# Shaping a nanobody against a crAss001_48 related protein

The target is a crAss001_48 related protein from Fibrobacter, and the sequence used here may be a single domain of it. The site of interest is a largely helical surface with a mixture of hydrophobic, polar and charged residues.

Target sequence: MEETKVNNELRAPTDIQVVAKVRSNTMVVCELAYERDTTSQMLTKLKKAIEADPKAVSAHHKDLWRKQAKAMQEYVDVLGERIKDLIDNG

The binder is a nanobody, a single antibody domain whose binding loops are called CDR1, CDR2 and CDR3.

Starting sequence: QVQLVESGGGLVQAGDSLRLSCAASGRTDLLTAMAWFRQAPGKEREFVAAIRLSNGETYYADSVRGRFTISKDNAKNTVNLRMNSLKSEDTAIYYCAAGVPANKDFLYDPNMYQYWGQGTQVTVSS

Predicted complex (target, then binder):
Amino acid sequence: MEETKVNNELRAPTDIQVVAKVRSNTMVVCELAYERDTTSQMLTKLKKAIEADPKAVSAHHKDLWRKQAKAMQEYVDVLGERIKDLIDNG
Amino acid sequence: QVQLVESGGGLVQAGDSLRLSCAASGRTDLLTAMAWFRQAPGKEREFVAAIRLSNGETYYADSVRGRFTISKDNAKNTVNLRMNSLKSEDTAIYYCAAGVPANKDFLYDPNMYQYWGQGTQVTVSS
């Protein structure tokens, strides 16, 4: 995704016609891609921690890490599906 | 819909050059990157090269750096992969991919690409 400036500032009522606040497929796809990629970065760090298997972390907490990684992977996958749907059909 | 059509694969000898092309059609305005991946028999799909569509920046796997060149033809919405000094280990099915990776650190990740071509076989004989 192109790293474009996102305008989060609300404007005066006449500036609402600029429709910067109207969500479009382009804006939604960019937001989904950012969320997917950010989540994927965190997932990569979690997978590295799981692979390192540190002795200082309890077995139960390591099991929670694995559950978290599975959930994050599923989330990343669904975000990719939403992106494709918006490009295909939006 | 986005459709990707690869062309240019074939059988060549080691040391030869080959040029792959990938034409993107359909609703391509949201795409931010195109890439080539390859898969040899019994191996996982691996990243070859990517190009960011907005600025033309290119990225390469270490195994092909200096031998392969990815480029974009803006007029034709086409991405090319020029492969020089081909080796037998370059034998694979080459896939064109397109998507919206949000940041350059993920251009090598196949999960960041939403659209894939059918693949084109490149075979390099000794």
């Amino acid at each position: 995704m192109e790293e474009t400036k996102v305008n989060n500032e609300l404007r005066a009522p006449t500036d609402i016609q600029v429709v910067a606040k109207v969500r479009s497929n382009t804006m939604v796809v960019c937001e989904l891609a950012y969320e997917r990629d950010t989540t994927s970065q965190m997932l990569t760090k979690l997978k590295k921690a799981i692979e390192a298997d540190p002795k200082a972390v309890s077995a139960h907490h390591k099991d929670l890490w694995r559950k978290q990684a599975k959930a994050m992977q599923e989330y990343v996958d669904v975000l990719g599906e939403r992106i494709k749907d918006l490009i295909d059909n939006g | 819909q986005v459709q990707l059509v690869e062309s240019g694969g074939g059988l060549v000898q080691a040391g030869d050059s080959l040029r792959l092309s990938c034409a993107a059609s359909g609703r391509t305005d949201l795409l931010t990157a195109m890439a080539w991946f390859r898969q040899a028999p019994g191996k996982e799909r691996e990243f070859v090269a990517a190009i960011r569509l907005s600025n033309g920046e290119t990225y390469y796997a270490d195994s092909v750096r200096g031998r392969f060149t990815i480029s974009k033809d803006n007029a034709k919405n086409t991405v090319n992969l020029r492969m020089n000094s081909l080796k037998s280990e370059d034998t694979a099915i080459y896939y064109c991919a397109a998507g919206v990776p949000a940041n350059k650190d993920f251009l090598y990740d196949p999960n960041m690409y939403q659209y894939w071509g059918q693949g084109t076989q490149v075979t390099v004989s000794s």

Residues are numbered sequentially along each chain, without an antibody numbering scheme. All structures and binding effects described here are computed, and none is a laboratory measurement. Each step changes the best design so far, called the parent, and is judged against it.

## CDR1 and CDR3

Step 1 changes Thr32 to Asn in CDR1, and the predicted association with the target seems to hold. Neither version can be placed on the target with confidence, so there are no contacts to interpret. The starting design remains the parent.

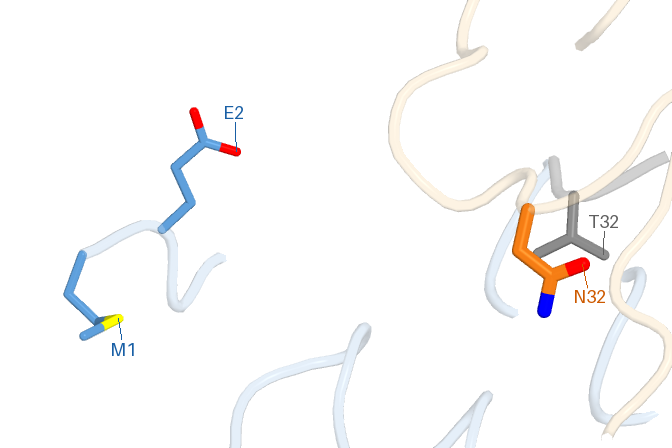
Binder Thr32 to Asn, with the old side chain in gray, the new one in orange, and target Met1 and Glu2 in blue. Here and below, any dashes link polar atoms that lie close in one sampled model; some don't hold up in repeat predictions, and the text doesn't count them.

Step 2 changes Ala102 to Leu and Asn103 to Leu in CDR3, and the computed binding outlook is positive. The parent has no reliable placement, but now Leu102 rests on target Ala33 and Tyr34, and Leu103 on target Asp37, Thr38 and Gln41. Both leucines hydrogen bond to target Asp37 through their backbones. The added hydrophobic surface plausibly helps seat the loop, though neither change can be credited alone. Both are carried forward.

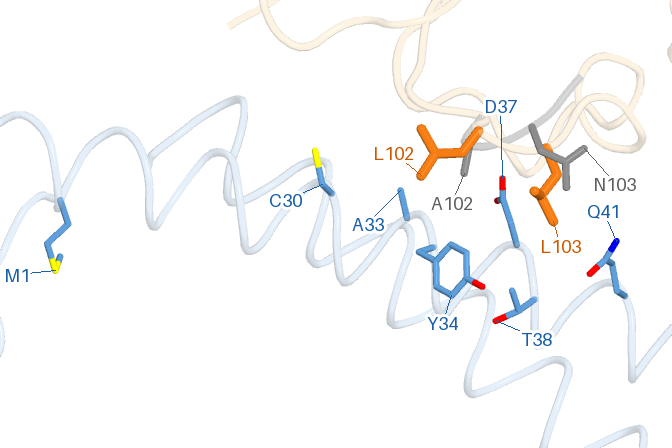
Binder Ala102 to Leu and Asn103 to Leu, with target Ala33, Tyr34, Asp37, Thr38 and Gln41.

In step 3, Phe106 to Gln in CDR3 is expected to raise affinity greatly. The phenyl ring lies against target Asp37, Ser40 and Gln41, a polar patch to which it offers no ordinary hydrogen bond. Glutamine still leans on target Asp37 and bonds to target Ser40, probably a better chemical match. Binder Asp105 also gains packing and a hydrogen bond with target Gln41, and binder Asn111 bonds to target Asp77. This design becomes the parent.

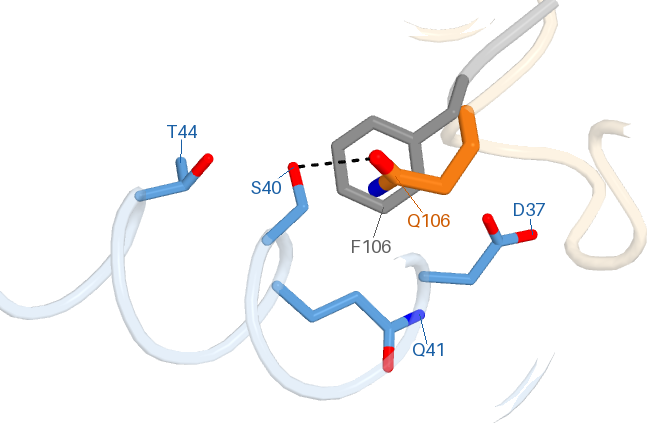
Binder Phe106 to Gln, with target Asp37, Ser40, Gln41 and Thr44.

## Around the base of CDR3

Step 4, Gln114 to Leu, is likely an improvement in predicted binding. Glutamine sits against target Ile83 and Lys84, whereas leucine covers target Gly80 and Ile83. A glycine leaves a shallow hollow on a helix, which a branched hydrophobic side chain may fill well. Binder Asn111 gives up its bond to target Asp77 and forms a backbone hydrogen bond with target Arg36, while binder Val100 loses its own to that arginine. Binder Met112 gains contact with target Ser40. Leu114 is kept.

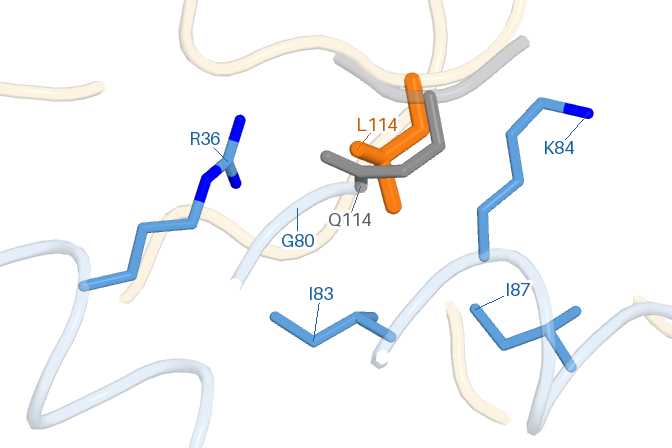
Binder Gln114 to Leu, with target Arg36, Gly80, Ile83 and Lys84.

Step 5, Leu114 to Tyr, is worth a look because it sharply impairs modelled binding. Tyrosine keeps leucine's partners, reaches target Lys84 and hydrogen bonds to target Arg36. Binder Gln1, Val100 and Leu103 gain contacts too. However, binder Asn111 and Met112 lose their backbone bonds to target Arg36, and Met112 leaves target Ser40. The bulky ring may displace this stretch of loop, costing more than the new contacts return. Leucine stays.

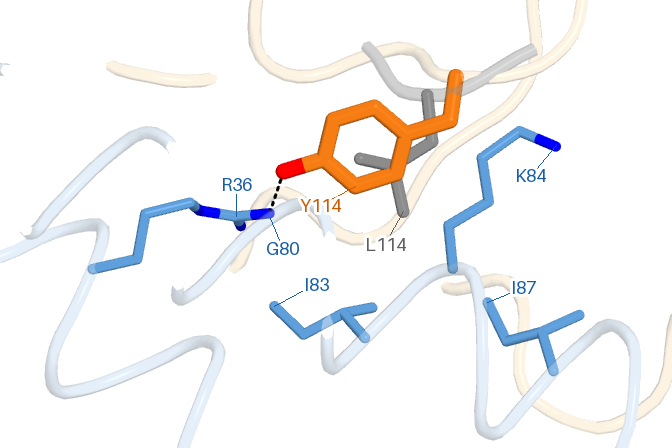
Binder Leu114 to Tyr, with target Arg36, Gly80, Ile83 and Lys84.

In step 6, the sequence containing Arg27 to Lys in CDR1 and Leu114 to Pro is predicted to bind more loosely. Arg27 only grazes target Ile87 and Gly90, while lysine bonds to the backbone of target Asp88. Proline trades target Gly80 and Ile83 for Lys84. Binder Val100 gains contacts, but binder Asp105 and Gln106 lose their bonds to target Gln41 and Ser40. This step alone cannot apportion the loss, and neither change is kept.

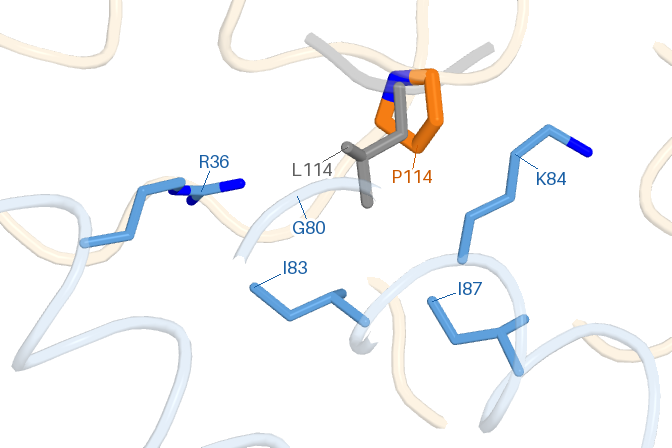
Binder Leu114 to Pro, with target Gly80, Ile83 and Lys84.

## Beside target Ile87

With Leu30 to Gly in CDR1, in step 7, the modelled association seems to deteriorate. Leucine bridges target Thr26 and Ile87, which are far apart in sequence, and glycine keeps no lasting contact. Removing that hydrophobic bridge is the likely cost, perhaps along with a more flexible loop. The parent stands.

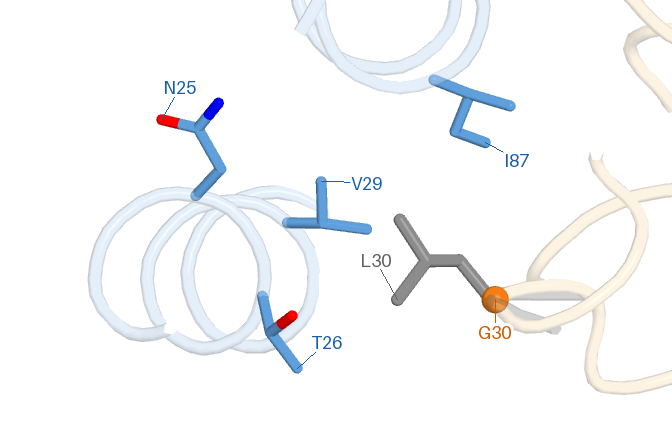
Binder Leu30 to Gly, with target Asn25, Thr26, Val29 and Ile87.

For step 8, Tyr115 to Arg in CDR3, the computed binding outlook is strongly negative. Tyrosine lies across target Lys84, Ile87 and Asp88 and hydrogen bonds to the aspartate. Arginine makes a salt bridge with that aspartate, but loses target Ile87 and brings its positive charge close to target Lys84. The salt bridge apparently cannot repay the lost packing and added repulsion, so tyrosine remains.

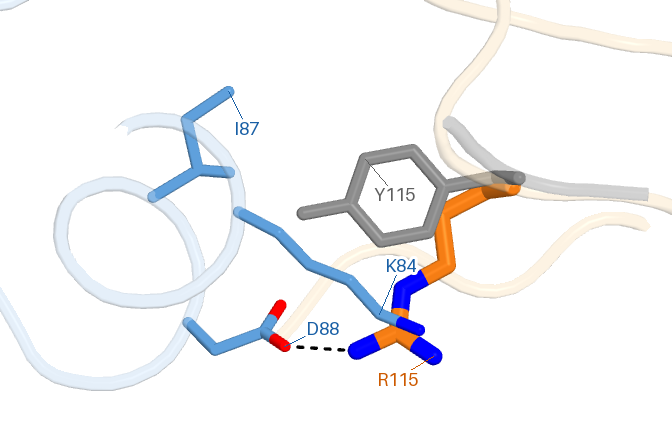
Binder Tyr115 to Arg, with target Lys84, Ile87 and Asp88.

## Around target Asp37

In step 9, Leu103 to Ile is expected to lower affinity. Both isomers touch target Asp37, Thr38 and Gln41 and make the same backbone bond. The visible difference is that binder Asp105 no longer packs against target Gln41. Branching closer to the backbone may nudge the loop, though the contacts explain little. The change is dropped.

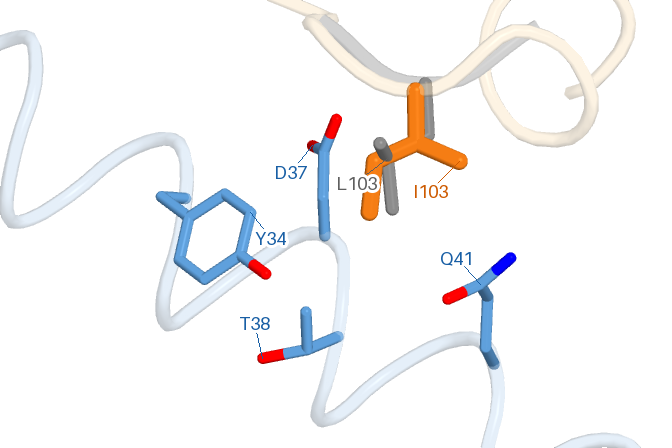
Binder Leu103 to Ile, with target Tyr34, Asp37, Thr38 and Gln41.

Step 10, Leu102 to Arg with Met112 to Gln, is likely a setback for predicted binding. Arginine preserves leucine's contacts with target Ala33, Tyr34 and Asp37. Gln112 keeps the backbone bond to target Arg36 but replaces methionine's packing on target Arg36 and Ser40 with hydrogen bonds, while binder Gln106 loses its bond to that serine. A charge on a hydrophobic patch or competition for the serine could be responsible. Neither change is retained.

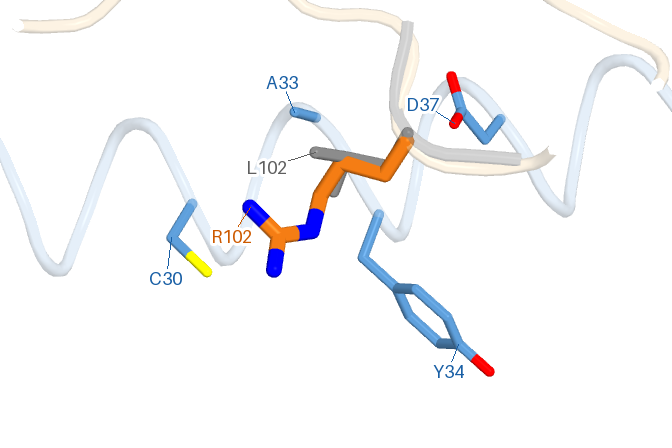
Binder Leu102 to Arg, with target Cys30, Ala33, Tyr34 and Asp37.

## The CDR1 edge

Step 11, Arg27 to Leu, deserves a look because it severely impairs predicted binding. Arginine brushes target Ile87 and Gly90, and leucine brushes only the isoleucine. Such faint contacts do not account for so large an effect. The parent keeps its arginine.

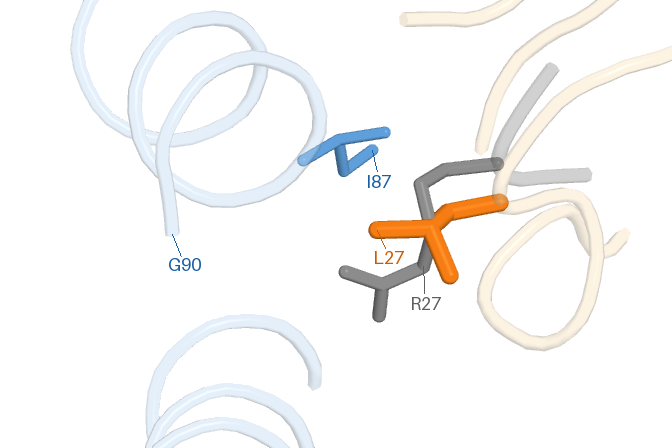
Binder Arg27 to Leu, with target Ile87 and Gly90.

In step 12, the sequence containing Leu31 to Tyr is predicted to bind far more loosely. Leucine just reaches target Ile87, and tyrosine finds no stable partner on the target. Again the contacts offer little explanation, although the larger ring might disturb the shape of CDR1. Leu31 stays.

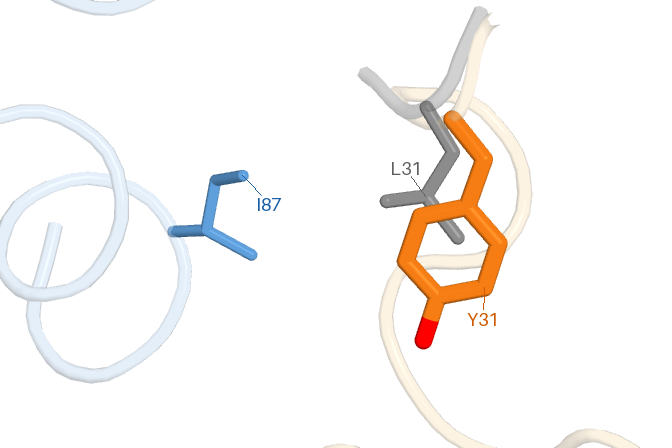
Binder Leu31 to Tyr, with target Ile87.

## Across the helical face

With Leu102 to Met and Leu114 to Phe, in step 13, the computed association seems to deteriorate markedly. Both residues keep their old partners, with Met102 adding packing on target Cys30 and Asp37, and Phe114 on target Lys84 and Ile87. Yet binder Asn111 and Met112 lose their backbone bonds to target Arg36, just as with Tyr114. The repeat casts suspicion on a ring at position 114, without clearing the methionine. Both changes are discarded.

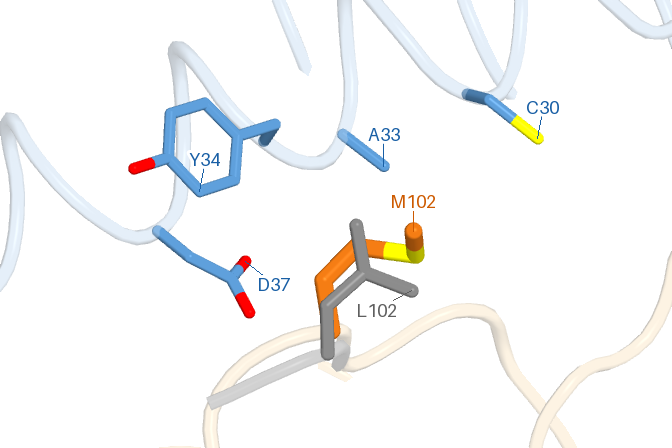
Binder Leu102 to Met, with target Cys30, Ala33, Tyr34 and Asp37.

Step 14 pairs Leu30 to Met with Asp105 to Arg, and the predicted binding outlook is strongly negative. Methionine keeps target Ile87 and exchanges target Thr26 for Asn25 and Val29. Arg105 leaves target Gln41 for a salt bridge with target Asp37. Some hydrogen bonds appear elsewhere, but binder Asp109 comes near the like charge of target Asp37, binder Val100 and Leu102 lose target Ala33, and Val100 also loses target Ile83. This suggests that the pair unseats CDR3, and the parent stands.

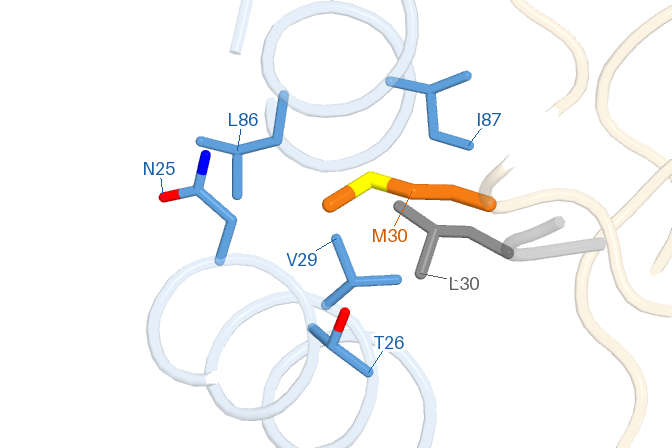
Binder Leu30 to Met, with target Asn25, Thr26, Val29 and Ile87.

In step 15, Tyr115 to His is expected to lower affinity. Histidine retains the contact with target Lys84 and the hydrogen bond to target Asp88, which also gains a backbone bond from binder Val2. The smaller ring no longer packs against target Ile87 or Asp88, suggesting that tyrosine's broad coverage matters beyond its hydrogen bond. Tyrosine is kept.

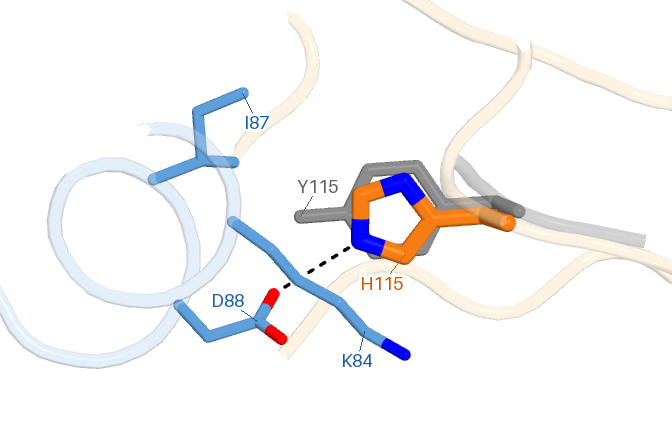
Binder Tyr115 to His, with target Lys84, Ile87 and Asp88.

Step 16, Arg27 to Lys on its own, is likely a wash for predicted binding. Lysine preserves the positive charge and replaces arginine's glancing contacts with a hydrogen bond to the backbone of target Asp88. Since this change is neutral alone, Pro114 is the probable cause of the loss in step 6. The parent is unchanged.

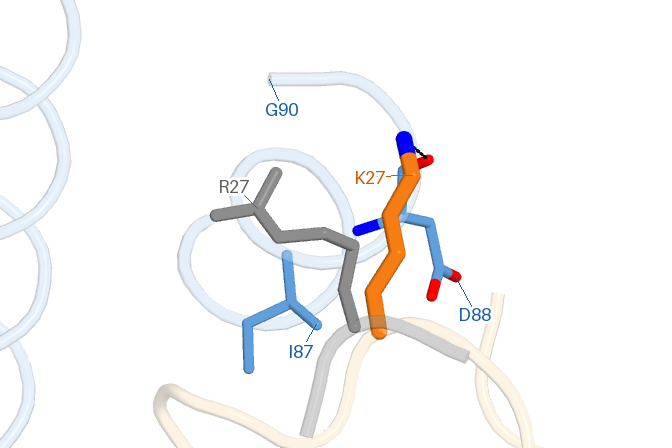
Binder Arg27 to Lys, with target Ile87, Asp88 and Gly90.

Step 17, Leu102 to Tyr with Tyr115 to Gln, merits attention because it greatly impairs modelled binding. Tyr102 keeps target Ala33 and the backbone bond to target Asp37, but shifts from target Tyr34 to Cys30. Gln115 offers only a hydrogen bond to target Lys84 in place of tyrosine's contacts. Binder Val100 loses target Ile83, and the backbones of binder Asn111 and Met112 release target Arg36. Either change could be responsible, and both are dropped.

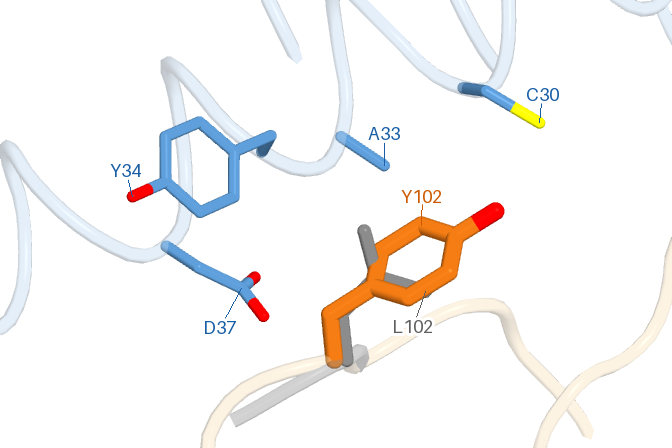
Binder Leu102 to Tyr, with target Cys30, Ala33, Tyr34 and Asp37.

In step 18, the sequence containing Leu30 to Asn and Asp105 to Ser is expected to bind much more loosely. Asparagine still touches target Ile87 and turns leucine's packing on target Thr26 into a hydrogen bond. The short serine scarcely reaches target Gln41, aspartate's bonding partner. Binder Leu103 also loses that glutamine, and binder Leu114 loses target Gly80. Looser packing probably contributes, though the two changes cannot be separated. Neither is kept.

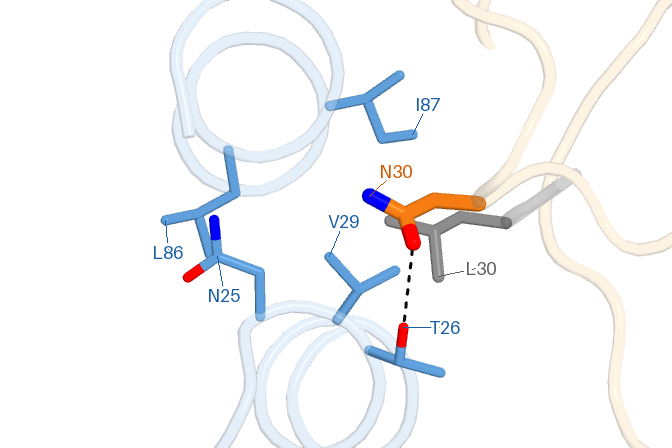
Binder Leu30 to Asn, with target Asn25, Thr26, Val29 and Ile87.

With Val100 to Ile and Leu103 to Ser, in step 19, the predicted association seems to deteriorate steeply. Valine spans target Ala33 and Ile83, whereas isoleucine touches only the alanine. Serine keeps the backbone bond but replaces leucine's packing with hydrogen bonds to target Asp37 and Gln41. Binder Asp105 loses its hold on that glutamine, and binder Met112 its backbone bond to target Arg36. Either change may be shifting the loop, and the parent stands.

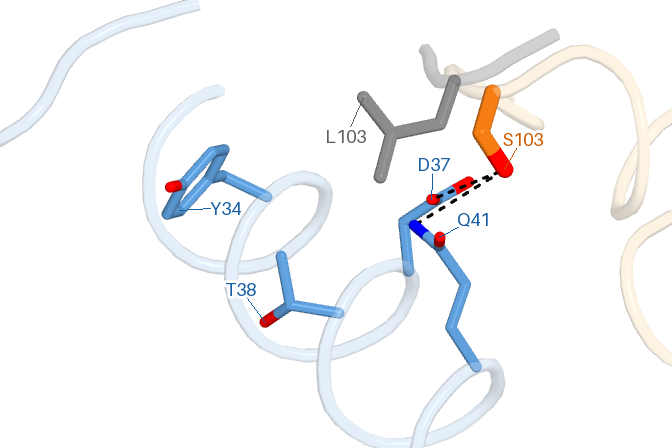
Binder Leu103 to Ser, with target Tyr34, Asp37, Thr38 and Gln41.

## The interface as a whole

The best design is the one made in step 4, carrying Ala102 to Leu, Asn103 to Leu, Phe106 to Gln and Gln114 to Leu. It is predicted to bind far better than the start, with a confidently modelled interface.

Final sequence: QVQLVESGGGLVQAGDSLRLSCAASGRTDLLTAMAWFRQAPGKEREFVAAIRLSNGETYYADSVRGRFTISKDNAKNTVNLRMNSLKSEDTAIYYCAAGVPLLKDQLYDPNMYLYWGQGTQVTVSS

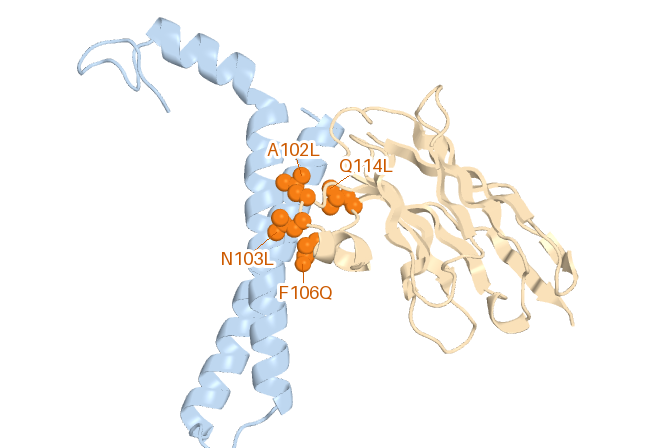
The whole final complex, with the target in pale blue, the binder in pale orange and the side chains that differ from the start as orange spheres.

The predictions favor an interface carried mainly by CDR3, with compact aliphatic side chains lying on the target's helices. Binder Leu102 covers target Ala33 and Tyr34, Leu103 covers target Asp37, Thr38 and Gln41, and Leu114 covers target Gly80 and Ile83. Binder Val100 bridges target Ala33 and Ile83, as Leu30 in CDR1 bridges target Thr26 and Ile87. Shape appears to matter as well as hydrophobicity, since even isoleucine falls short at binder position 103. At binder position 115 the preference is for tyrosine, which both covers target Ile87 and bonds to target Asp88.

The polar part of the site is best served, in these models, by binder Gln106 bonding to target Ser40, the largest gain from a single change. The favored arrangement also has binder Asp105 bonded to target Gln41, the backbones of binder Leu102 and Leu103 bonded to target Asp37, and those of binder Asn111 and Met112 bonded to target Arg36.

In the binder, the predictions argue against phenylalanine at 106, aromatic rings or proline at 114, arginine or histidine at 115, glycine at 30 and tyrosine at 31. They favor arginine or lysine over leucine at 27, despite its sparse contacts. More generally, they do not favor extra bulk or a new salt bridge that comes at the price of established packing and backbone hydrogen bonds.